The binder covers a largely hydrophobic stretch of β-strands on a Megamonas protein annotated as a putative tail fiber protein with a gp53-like C-terminal domain.

Target sequence: MVCYRLLISLGNSKLNEIKYNKYGYYCEFPNGLLIQWGRGKCYEYQRYPIPFTTAVSPVVSGGGKGASMVDIGSFSANGFSAHLSDGYGQHDSFYWIAIGY

The starting design is a helical minibinder of 83 residues: SEEEERLVEELAEEFAREMKKAGDDDEEAAKRVYRRKYRRARRRFPDEDIETLLAIAFIQAAFASGNEEMIELAEEIIREMAN

Its third and fourth helices lie against target residues including F29, L33, W37, V59, Y95, I97 and I99, while its second helix meets the target's N-terminal segment. Every structure and effect described here is computed, and none is confirmed by experiment. Substitutions are always in the binder, and each step is compared with the parent sequence, the best design up to that point.

## Step 1: F58L

With F58L installed, the binder is predicted to be inferior. F58, in helix 3, has no stable target contact, yet the leucine variant cannot be placed reliably. Contacts do not explain this; the ring may support the binder's own fold.

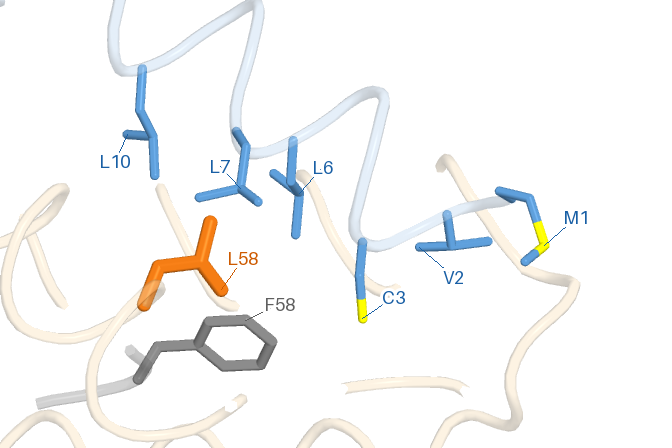
F58L near target V2, L6 and L7, with the old side chain gray, the new one orange and target residues blue. These views use one predicted model apiece and draw its polar contacts as dashes; the text counts only contacts that most of the models share.

## Step 2: E48F+Q60A

The E48F+Q60A variant is a worse predicted binder than the parent sequence. Loop residue E48 has no persistent contact, whereas Q60 in helix 3 rests on target V59 and I99. No dependable pose emerges, and this pair alone cannot show which substitution is responsible.

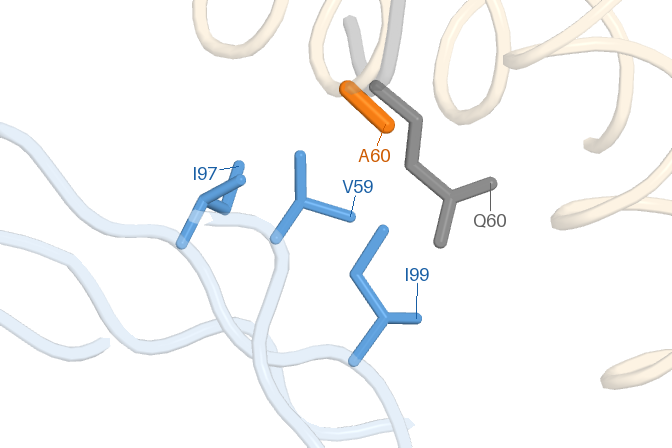
Q60A beside target V59, I97 and I99.

## Step 3: E68N+A82S

In a word, the forecast for E68N+A82S is worse. In helix 4, E68 packs against and hydrogen-bonds to target Y95, while A82 grazes target I18, F29 and neighbors. The variant's placement is uncertain, perhaps because the shorter asparagine cannot reach Y95, though the serine may contribute.

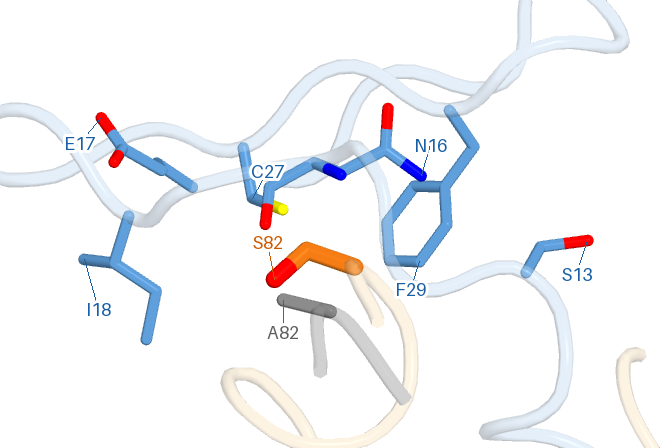
A82S with target N16, I18 and F29.

## Step 4: K31W+G66Q

Weighed against the parent sequence, K31W+G66Q is computed to bind worse, with no clear pose. K31 in helix 2 only brushes target M1, but the backbone of loop residue G66 hydrogen-bonds to target S61. Glutamine may not accommodate the backbone shape glycine allows, although the bulky tryptophan could also be responsible.

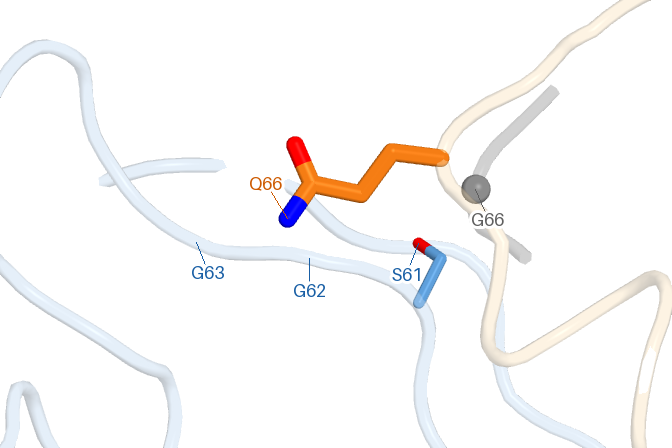
G66Q beside target S61, G62 and G63.

## Step 5: Q60A

Relative to the parent sequence, Q60A probably binds worse in the model, and its position is unresolved. Alanine presumably falls short of target V59 and I99, which glutamine's longer chain covers. This substitution alone could account for step 2.

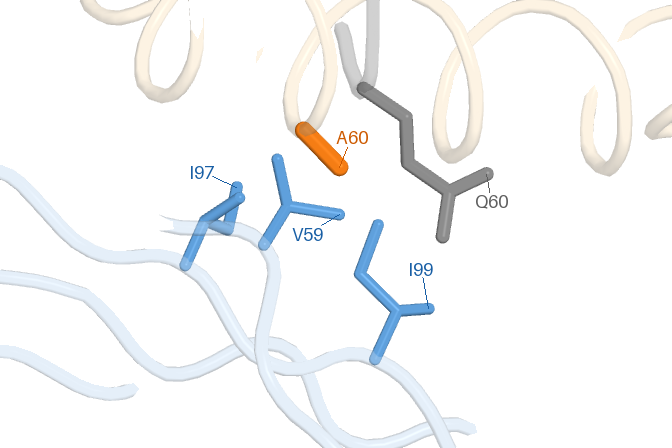
Q60A with target V59, I97 and I99.

## Step 6: G66Q+E80Q

G66Q+E80Q is expected to make an inferior binder. E80 in helix 4 only skims target Y4, L7 and G11, while G66 supplies the backbone bond to target S61. A second unresolved complex containing G66Q casts suspicion on that substitution without isolating it.

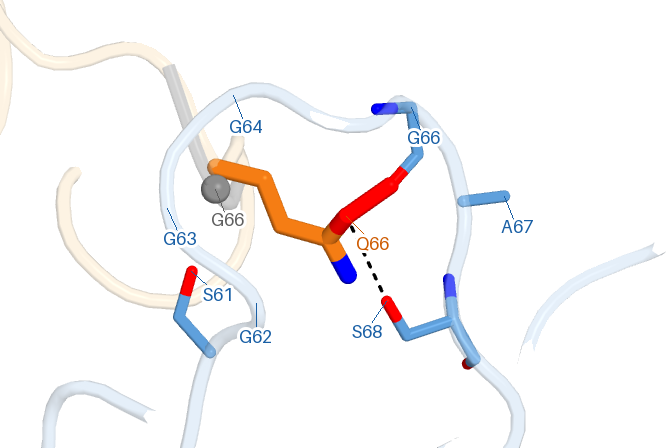
G66Q near target S61 through G64.

## Step 7: F58L+I71M

Toward this target, F58L+I71M is modelled as a worse binder than the parent sequence. I71 in helix 4 leans on target Y95, and flexible methionine gives no evident rescue of F58L. The pose remains indeterminate, so the methionine's own effect is unknown.

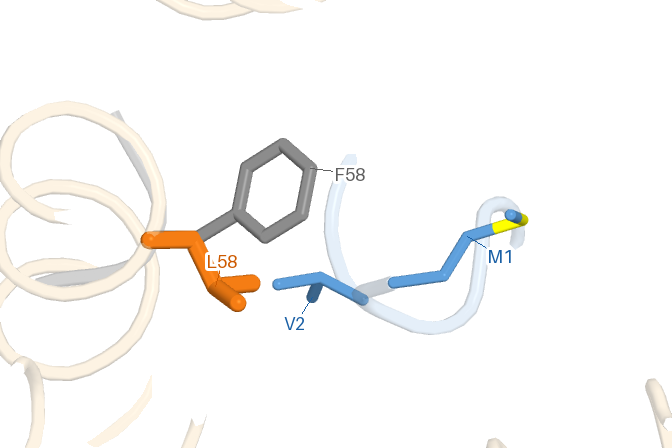
F58L with target M1 and V2.

## Step 8: F15I+A64S

The computed verdict on F15I+A64S is worse, without a trustworthy pose. F15 in helix 1 has no lasting target contact, and A64 in helix 3 lies just within reach of target V59 and S61. Weakened internal packing or an ill-placed hydroxyl could each be the cause.

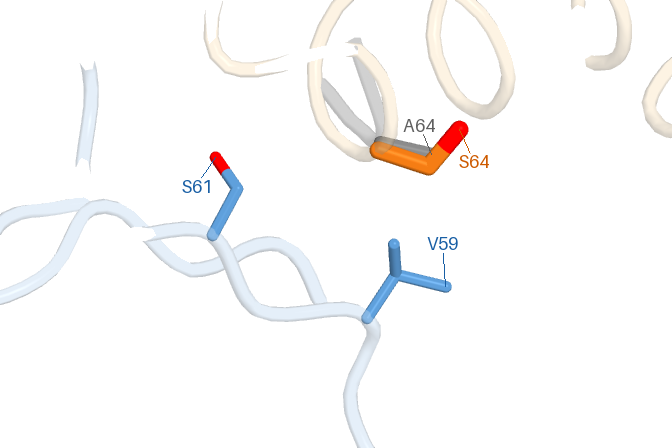
A64S beside target V59 and S61.

## Step 9: K37Y+E48F

Set against the parent sequence, K37Y+E48F is predicted to bind better. Position 37 in helix 2 makes no stable contact as either residue, but F48 now packs against target I8, a hydrophobic partner better suited to a ring than a carboxylate. The binder shifts: its T52 and I56 reach target F29, its F63 gains target Y95, and its I77 leaves target L7. Neither substitution can be credited separately, and both enter the parent sequence.

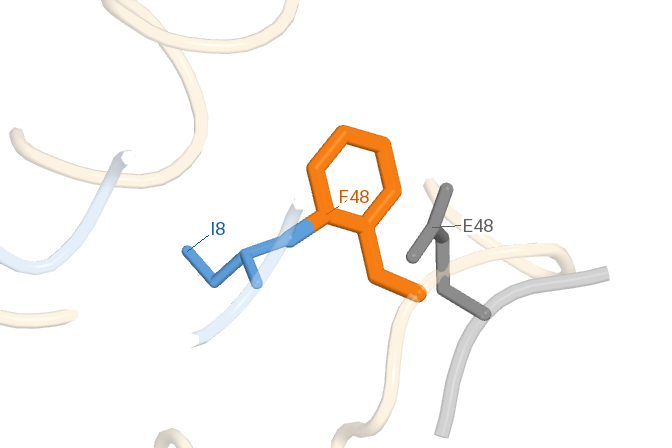
E48F beside target I8.

## Step 10: E68F

Compared with the updated parent sequence, E68F is expected to bind far worse, and no reliable pose remains. Phenylalanine cannot reproduce glutamate's hydrogen bond to target Y95. Together with step 3, this suggests that the site needs both reach and a polar tip.

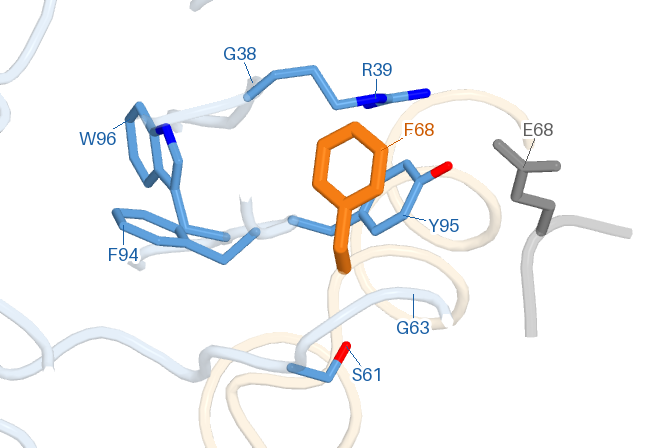
E68F near target R39, S61 and Y95.

## Step 11: M81E+N83Q

With M81E+N83Q installed, the predicted binder is far inferior and cannot be positioned with confidence. M81 in helix 4 packs against target L15 and F29 and shares a backbone hydrogen bond with L15; terminal N83 hydrogen-bonds to target K14. A charge on that hydrophobic patch is plausibly costly, though lengthening residue 83 may also matter.

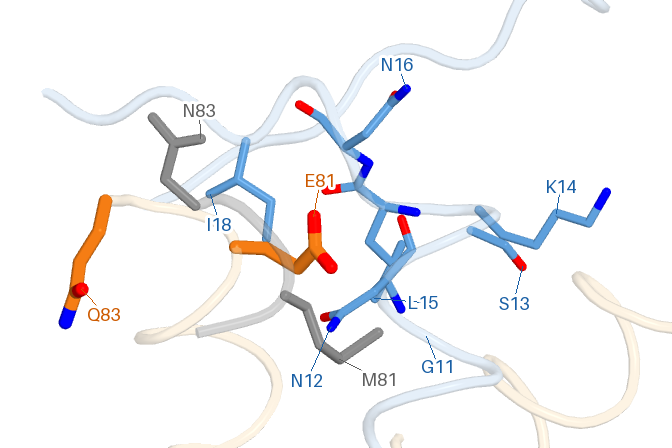
M81E and N83Q near target K14, L15 and N16.

## Step 12: E13R+A57P

The E13R+A57P variant is a far worse modelled binder than the parent sequence. E13 in helix 1 and A57 in helix 3 merely graze target M1 and Y4, respectively. Proline may disrupt this central interface helix and so explain the unresolved pose, but the charge reversal is not tested separately.

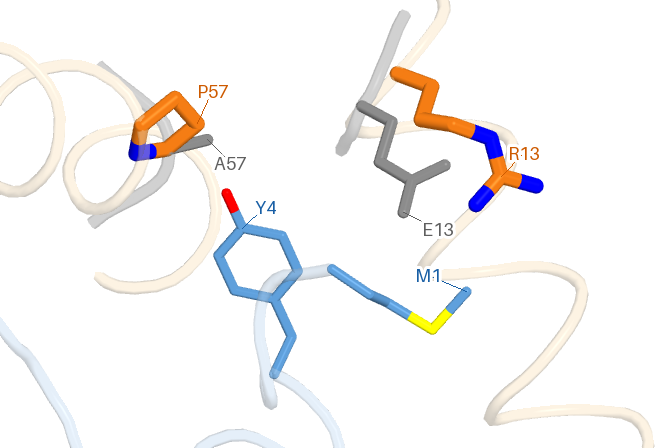
A57P and E13R with target M1 and Y4.

## Step 13: I50L

The prediction for I50L is, simply, far better. Neither side chain, at the start of helix 3, holds a target contact, so the effect is presumably indirect, perhaps through leucine's greater preference for helices. The pose shifts: binder F45 meets target I99, R44 hydrogen-bonds to the I99 backbone, and E14 touches target C3. Binder T52 and I56 leave target F29, and M81 loses its backbone bond to target L15. I50L is carried forward.

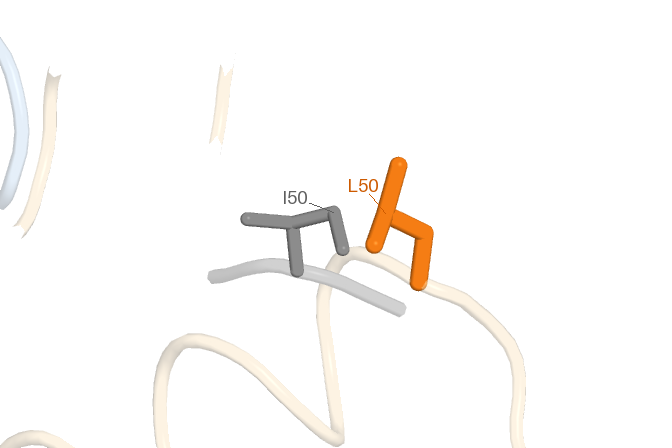
I50L, with no target residue close enough to be drawn.

## Step 14: E69K

Judged against the new parent sequence, E69K has far worse computed binding. This helix 4 position has no stable target contact with either charge, yet the pose shifts and the contact changes described in step 13 are reversed. Altered electrostatics may favor the earlier arrangement, but no direct contact explains it.

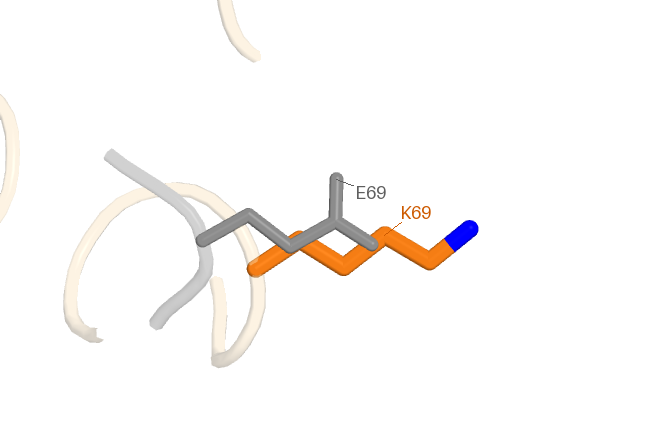
E69K, with no target residue near enough to be shown.

## Step 15: L11R+I59L

Relative to the parent sequence, L11R+I59L is predicted to bind better. In helix 3, I59 only skirts target I97 and I99, whereas L59 packs against I99, perhaps because it branches farther from the backbone. In helix 1, R11 gives up leucine's marginal contact with target L7. Binder F48 trades target Y101 for G32, and T52 gains a hydrogen bond to target N31, while the E14 and R44 contacts disappear. Both substitutions are retained, their contributions unseparated.

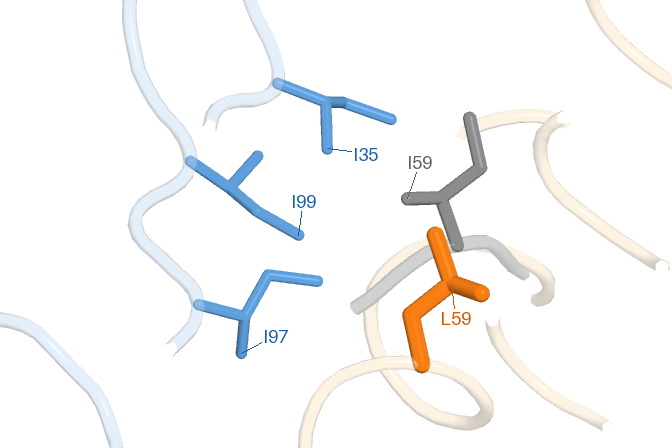
I59L beside target I35, I97 and I99.

## Step 16: T52N+I78V

T52N+I78V is expected to yield an inferior binder. In helix 3, N52 loses threonine's hydrogen bond to target N31; in helix 4, the smaller V78 keeps target W37 but loses I35. The pose shifts, moving binder F48 from target N31 and G32 to Y101. The R44 bond to target I99 returns, evidently without compensating.

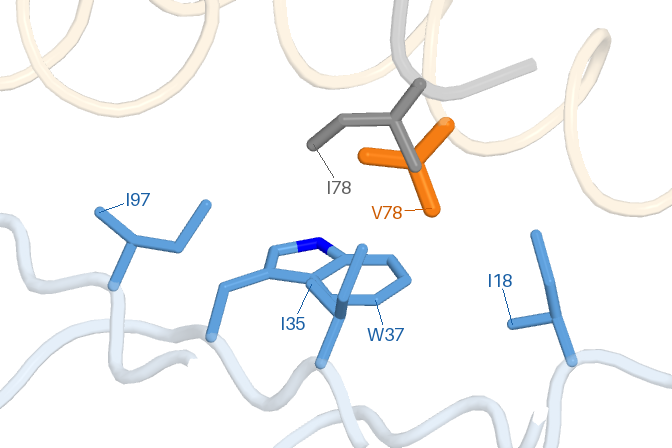
I78V with target I18, I35, W37 and I97.

## Step 17: S65D+E80K

The S65D+E80K variant is about as good a predicted binder as the parent sequence, which is kept. Position 65 in helix 3 has no lasting contact either way, and K80 loses glutamate's packing against target R5. That contact appears dispensable, unless the two substitutions offset each other.

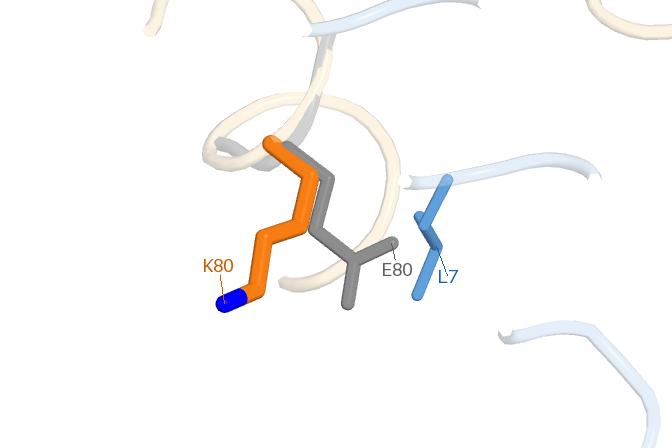
E80K near target L7.

## The resulting design

The best design comes from step 15 and carries L11R+K37Y+E48F+I50L+I59L. Its modelled interface is confident, and its predicted binding is far better than that of the starting design.

Final sequence: SEEEERLVEERAEEFAREMKKAGDDDEEAAKRVYRRYYRRARRRFPDFDLETLLAIAFLQAAFASGNEEMIELAEEIIREMAN

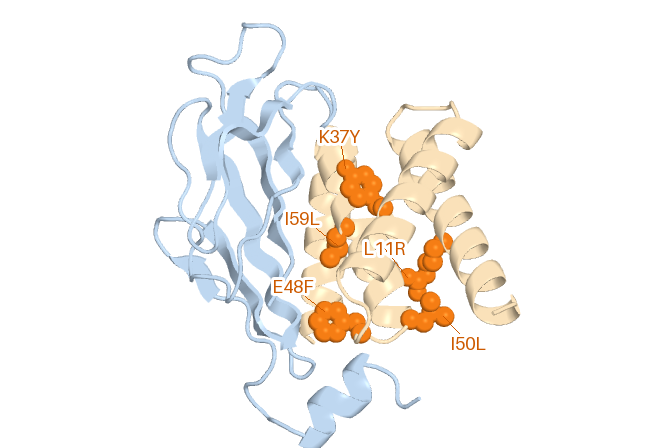
The final complex, with the target pale blue, the binder pale orange and side chains that differ from the start as orange spheres.

The predictions favor broad hydrophobic coverage of the target's strands. Binder F45, I56, L59 and Q60 surround target I99, F48 lies over target N31 to L33, and F63 spans target W37 and Y95 to I97. In helix 4, I71, I78 and M81 supply nonpolar bulk against target Y95, I35 with W37, and F29, respectively. Hydrogen bonds complete the interface, from binder E68 to target Y95, T52 to N31, and the F63 backbone to S61.

The clearest preferences, from single substitutions, are for glutamine over alanine at binder position 60 and glutamate over phenylalanine at 68. Positions without stable contacts also matter, favoring leucine at 50, phenylalanine at 58 and glutamate over lysine at 69. With less certainty, because the evidence comes from pairs, the predictions favor keeping T52, G66 and I78, and avoiding charge at 81 or proline within helix 3.